A phenylalanine sits in a loop of the target, an aromatic ring with acidic residues close by on either side. It belongs to a phosphoesterase from Candidatus Egerieicola, possibly one domain of the full protein, and the design facing it was a 64-residue minibinder. All structures and binding effects described here were computed, and none was measured.

Target: MTEIVVFSDTHGRYDLVKKLVERHEKTAKLFLFCGDGYPQIQTLLTYHPNLPIRCVRGNCDPFECTWPVEDLVEVDGVKIFFTHGHAYQVGYGLEELEQTARDLGASIACYGHTHVRLEEYRQGLYLFNPGSVGRSRMGKNSYGVLELSDAGIFTRICDL

Starting binder: MSREQMTEDEIDRYIVILRRLARKLAALAGFVGSEEYQSLLRQYIRTAVKYGAALALLAIIKAQ

Folding the sequences together gives this model.
Amino acid sequence: MTEIVVFSDTHGRYDLVKKLVERHEKTAKLFLFCGDGYPQIQTLLTYHPNLPIRCVRGNCDPFECTWPVEDLVEVDGVKIFFTHGHAYQVGYGLEELEQTARDLGASIACYGHTHVRLEEYRQGLYLFNPGSVGRSRMGKNSYGVLELSDAGIFTRICDL
Amino acid sequence: MSREQMTEDEIDRYIVILRRLARKLAALAGFVGSEEYQSLLRQYIRTAVKYGAALALLAIIKAQ
């Protein structure tokens, strides 16, 4: 079983970033950050310089930073597409995000931006929003976990 | 939302559209003369012009 942590939209709450990283740093193979938290990630990397993390730029992150708008990773043969979502207009629907993920051969598409957690399966594709670490719009602040095994792909959302 | 933020969001949108169009054009590389290919190419060119204009506008905004 391979564990991947997905989190997004930290909005100043480094205390909660620290909490989730400490829960998972010894078990997670990879952390995926879906944007809107550049200052908190910079702080995180000061204290955890070897953390295996990939980051994408959200609409509130510095435009000039080096993070790409979107990224594709492969873990245990599973392709995971992730983006913040602002460029895909995810507030109006997931159709463009879904189409891009399918065009790239992804089995999982992760996003943020809406601050609303979501777990949805559509014809072989998992659509996944871990919610907001710092400013949830519905319920508790949260992050997500992806579990990859020979039994398949499992997603869960964890409260902070 | 500021003019700067709106322009930055537009640039990010054009980037992902251009990437999608580029993938579609690459998939049709053997059919360059087709109307399907030419239609996608025109969309790509129009979007690239908008992208360039947005970059120029952002530079003007940031200089103020």
């Amino acid at each position: 079983m391979t564990e991947i942590v997905v989190f997004s939209d930290t909005h100043g709450r480094y205390d909660l970033v620290k909490k989730l990283v400490e829960r998972h740093e010894k078990t997670a193979k990879l952390f995926l950050f879906c944007g809107d938290g550049y200052p908190q990630i910079q702080t995180l990397l000061t204290y955890h310089p070897n953390l295996p993390i990939r980051c994408v730029r959200g609409n509130c992150d510095p435009f000039e930073c080096t993070w790409p708008v979107e990224d594709l990773v492969e873990v245990d043969g599973v392709k995971i597409f992730f983006t913040h979502g602002h460029a895909y207009q995810v507030g109006y629907g997931l159709e463009e995000l879904e189409q891009t993920a399918r065009d790239l051969g992804a089995s999982i598409a992760c996003y943020g931006h809406t601050h609303v957690r979501l777990e949805e399966y559509r014809q072989g594709l998992y659509l996944f929003n871990p919610g907001s670490v710092g400013r949830s719009r519905m319920g508790k602040n949260s992050y997500g976990v992806l579990e990859l095994s020979d039994a398949g792909i499992f997603t869960r959302i964890c409260d902070l | 939302m500021s003019r700067e933020q709106m322009t930055e969001d537009e640039i990010d949108r054009y980037i992902v559209i251009l990437r999608r169009l580029a993938r579609k054009l690459a998939a049709l590389a053997g059919f360059v003369g087709s109307e399907e290919y030419q239609s996608l190419l025109r969309q790509y060119i129009r979007t690239a012009v908008k992208y360039g204009a947005a970059l120029a506008l952002l530079a003007i905004i940031k200089a103020q």

The first variant changed D12→L in the binder's first helix, and predicted binding was far weaker. D12 had formed a salt bridge with the target's R57, hydrogen-bonded to its H86 and rested against V69 and H86. Leucine offers neither charge nor hydrogen bonding, which probably explains why the variant had no reliable pose.

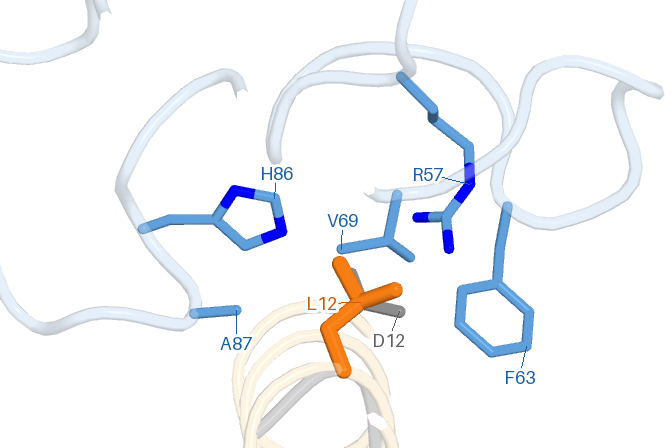
D12→L laid onto the earlier pose near the target's R57 and H86, with the old side chain gray, the new one orange and target residues blue. Only one of the repeated predictions is pictured each time, with dashes for its possible hydrogen bonds; only those that persist from model to model count as bonds in the text.

K62→Q, in the second helix, left computed binding about level. The lysine's salt bridge with the target's E64 became a hydrogen bond to the same residue, so a positive charge here seemed dispensable.

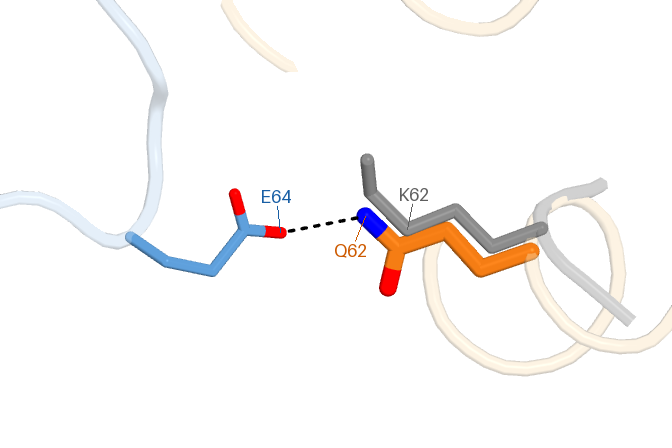
K62→Q beside the target's E64.

With E8→D in the first helix, computed binding went down. The shorter acid still lay against the target's F63, as glutamate had, while the binder's I11 lost contact with that ring and its K62 gained it. These shifts do not clearly explain the decline.

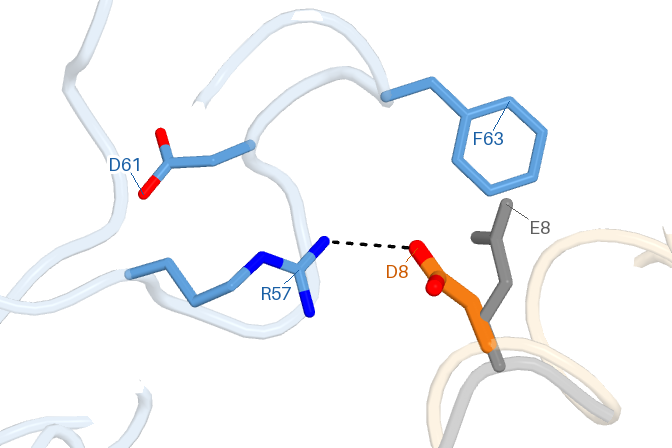
E8→D with the target's R57, D61 and F63.

Q5→E and V16→N together made predicted binding much weaker, leaving no trustworthy pose. Both lie in the first helix, where Q5 had only grazed the target's N59 and V16 had nestled against its A87 and Y88. A polar amide may suit that nonpolar patch poorly, though the added charge at position 5 could also have mattered.

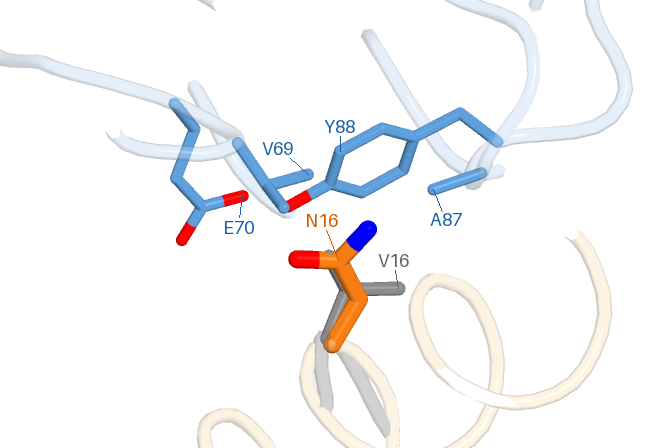
V16→N laid onto the earlier pose, with the target's V69, E70, A87 and Y88.

Computed binding dropped steeply for D12→W with K62→G, and the binder could not be placed with confidence. Tryptophan put a bulky ring where aspartate had paired with the target's R57, while glycine removed the side chain that reached its E64 and may have loosened the helix. Losing D12 had been enough before, making it the likelier cause.

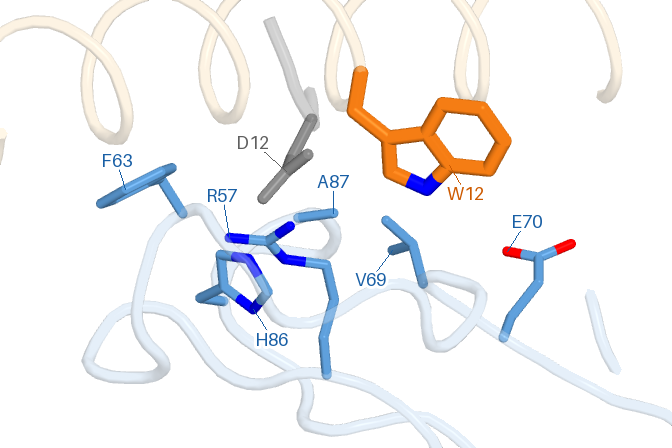
D12→W among the target's R57, V69, H86 and their neighbors.

The next variant combined D12→I with R13→Q, and its predicted binding was far weaker. Next door to D12, R13 had hydrogen-bonded to the target's Q89 and A87 backbone and formed a salt bridge with its E96. Both binder charges were now gone, and without a dependable pose their contributions could not be separated.

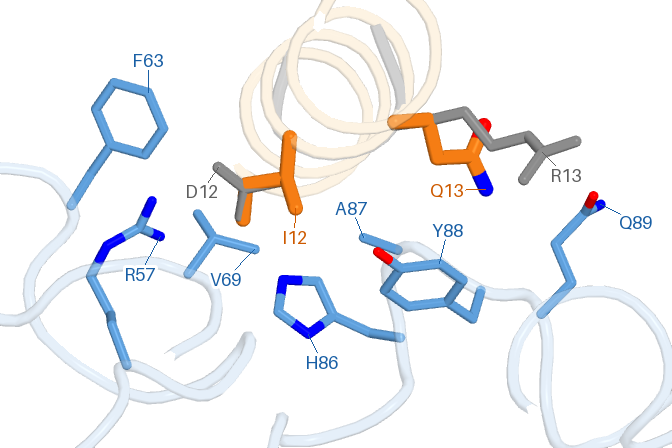
R13→Q and D12→I laid onto the earlier pose near the target's R57, H86, A87 and Q89.

I11→F plus V16→K sent computed binding sharply down, with no convincing placement. In the first helix, I11 had leaned on the target's F63, and V16 on its A87 and Y88. The larger ring may have crowded F63, or the long, charged lysine may have been a poor substitute for compact valine.

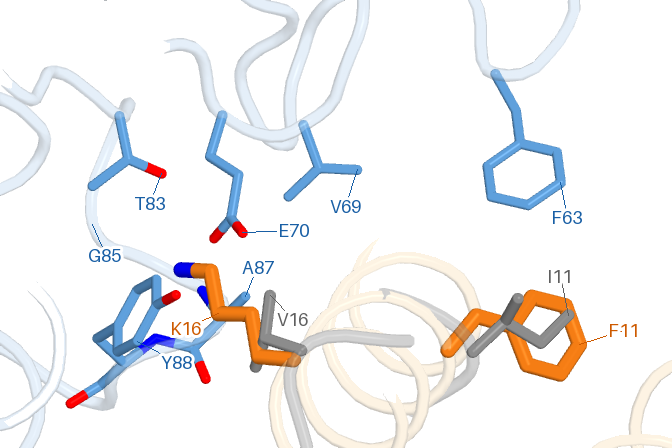
V16→K and I11→F laid onto the earlier pose near the target's F63, A87 and Y88.

Predicted binding was much weaker with E8→V and R13→F. Valine kept position 8 against the target's F63, but phenylalanine merely brushed A87 and Q89, giving up arginine's hydrogen bonds and its salt bridge with E96. New contacts from the binder's I15, R20 and L55, to the target's V69, E96 and F63 respectively, did not compensate. The lost polar bonds are a plausible cause, although neither change was tried alone.

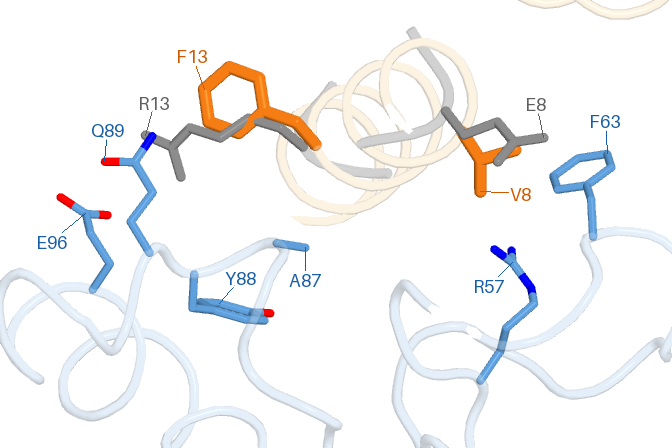
R13→F and E8→V with the target's F63, A87, Q89 and E96.

A56→E, in the second helix, brought a large fall in computed binding and left the pose uncertain. A56 had no consistent contact with the target, so the interface offers no explanation. A larger, charged side chain may have disturbed the binder's own fold.

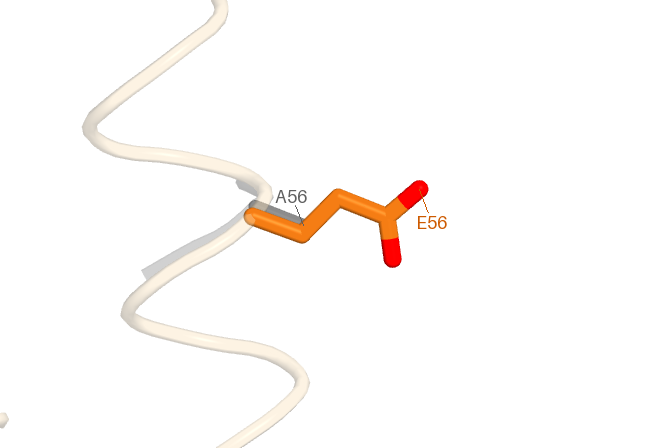
A56→E, with no target residue close enough to be drawn.

For A26→K in the first helix, predicted binding stayed essentially unchanged. Neither alanine nor lysine made lasting contact with the target, consistent with a position outside the interface.

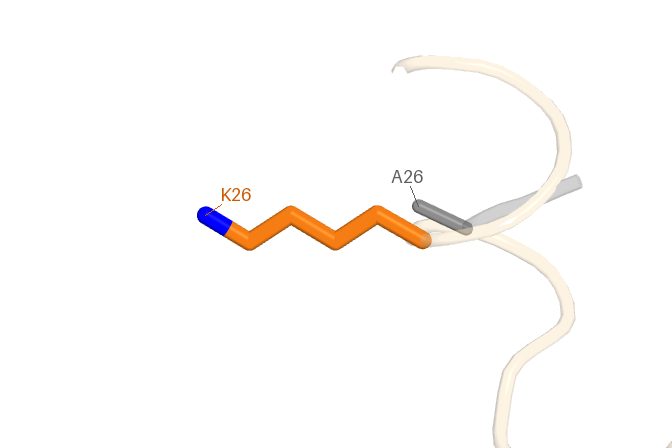
A26→K, with no target residue near enough to show.

D9→N, also in the first helix, made predicted binding far weaker, and no reliable pose emerged. The aspartate had only skimmed the target's N59 and H86. Asparagine keeps its shape and removes its charge, but such light contacts do not account for so large an effect.

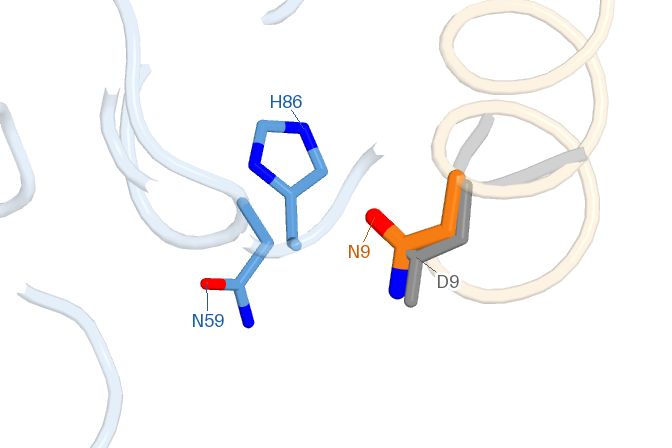
D9→N laid onto the earlier pose beside the target's N59 and H86.

With R19→H, computed binding went up. This first-helix position stayed against the target's E70, trading a salt bridge for a hydrogen bond. The binder's I15 gained contact with the target's V69 and its V16 with E70, while its R13 stopped resting on Q89. The more compact histidine may have let the helix settle closer. This variant replaced the starting design as the current lead.

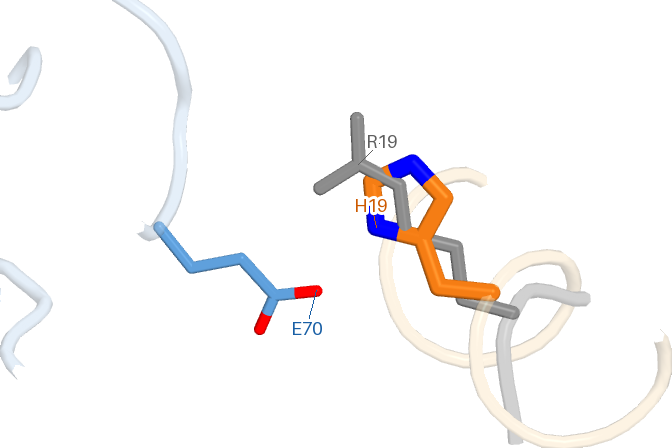
R19→H beside the target's E70.

On that background, D9→A with R13→Q gave weaker predicted binding. Alanine lost the faint touches on the target's N59 and H86. Glutamine lay against A87 and Q89 but lacked arginine's backbone hydrogen bond and E96 salt bridge, and the binder's Q5 lost a hydrogen bond to the target's N59 backbone. Either change could be responsible. Since a pose survived, a charge at position 9 was apparently not essential for docking here.

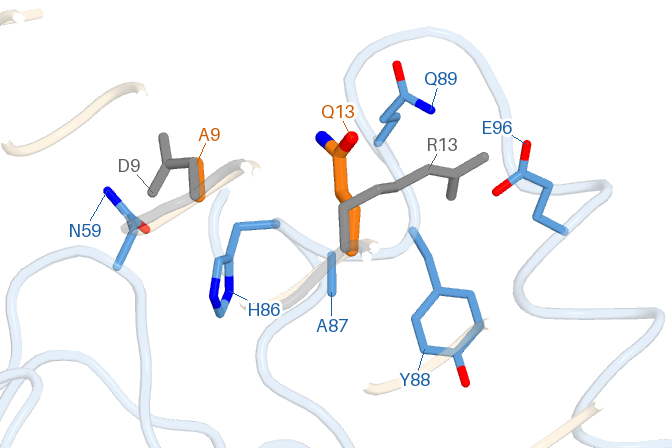
R13→Q and D9→A with the target's N59, H86, A87, Q89 and E96.

Predicted binding was stronger when E8→K and K62→R were added to the current lead. Position 8 went from resting on the target's F63 to hydrogen-bonding with the backbone of its D61. Position 62 gave up the E64 salt bridge and lay against F63, which the binder's I11 no longer touched. Positive side chains may suit this acidic loop, and arginine's flat tip pairs well with aromatic rings, but neither change can take the credit alone. Both were carried forward in the current lead.

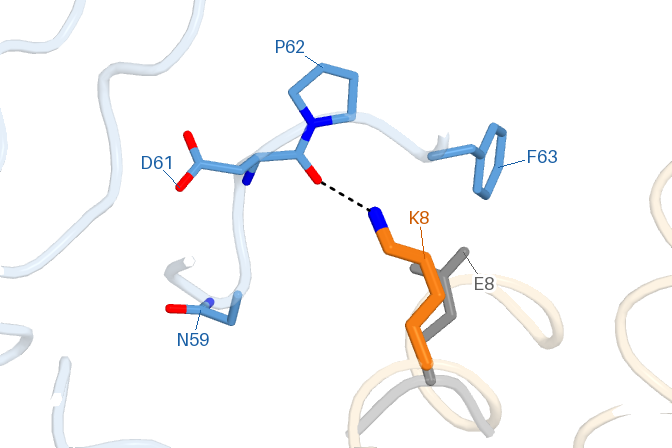
E8→K with the target's N59, D61, P62 and F63.

R20→L with R62→I drove computed binding far down and left no credible pose. R20, in the first helix, had held a salt bridge with the target's E96, which leucine cannot make. Isoleucine, shorter than arginine, may also have struggled to reach the target's F63.

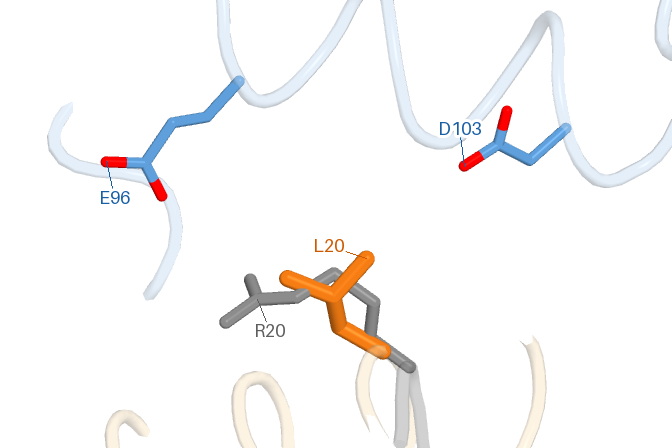
R20→L near the target's E96 and D103.

D12→W paired with I15→M gave much weaker predicted binding, with the binder's placement unresolved. The first change removed the bonds to the target's R57 and H86, and the second put a more flexible side chain where I15 had met its V69. The result matched the other D12 replacements and says little about methionine itself.

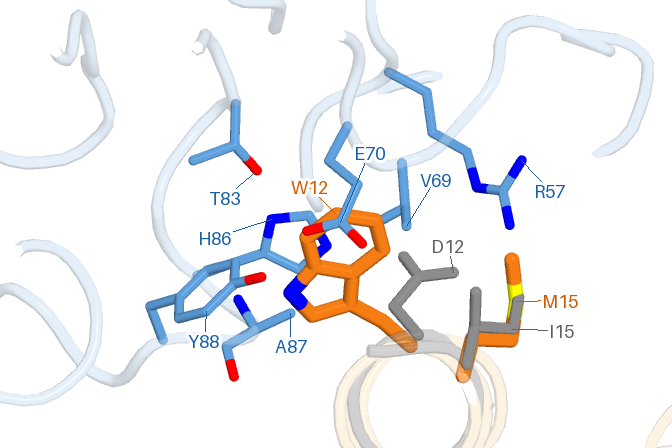
D12→W and I15→M laid onto the earlier pose near the target's R57, V69 and H86.

The best design overall carried E8→K, R19→H and K62→R. Its predicted binding was far stronger than the starting design's, and its interface was modelled with confidence.

Final binder: MSREQMTKDEIDRYIVILHRLARKLAALAGFVGSEEYQSLLRQYIRTAVKYGAALALLAIIRAQ

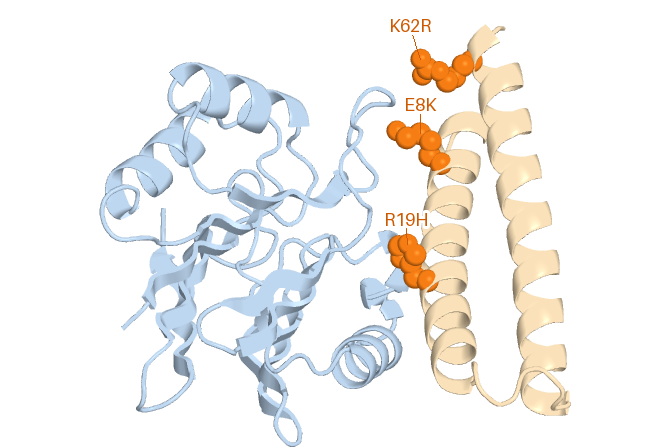
The final complex, with the target pale blue, the binder pale orange and the changed side chains as orange spheres.

For this target, the predictions favor a first helix anchored by an aspartate at binder position 12, facing the target's R57 and H86. They favor arginines at 13 and 20 toward its E96, and nonpolar I15 and V16 against its V69, A87 and Y88, though those positions were only changed alongside others. Histidine at 19 is preferred to arginine opposite the target's E70. Along the target's F63 loop, lysine at 8 and arginine at 62 are favored as a pair, with the binder's L58 also against the ring. Binder Q5 and R23 complete the interface at the target's N59 and L104. The predictions argue against hydrophobic replacements at 12, aspartate at 8, asparagine at 9 and glutamate at 56, the last two despite little or no contact with the target.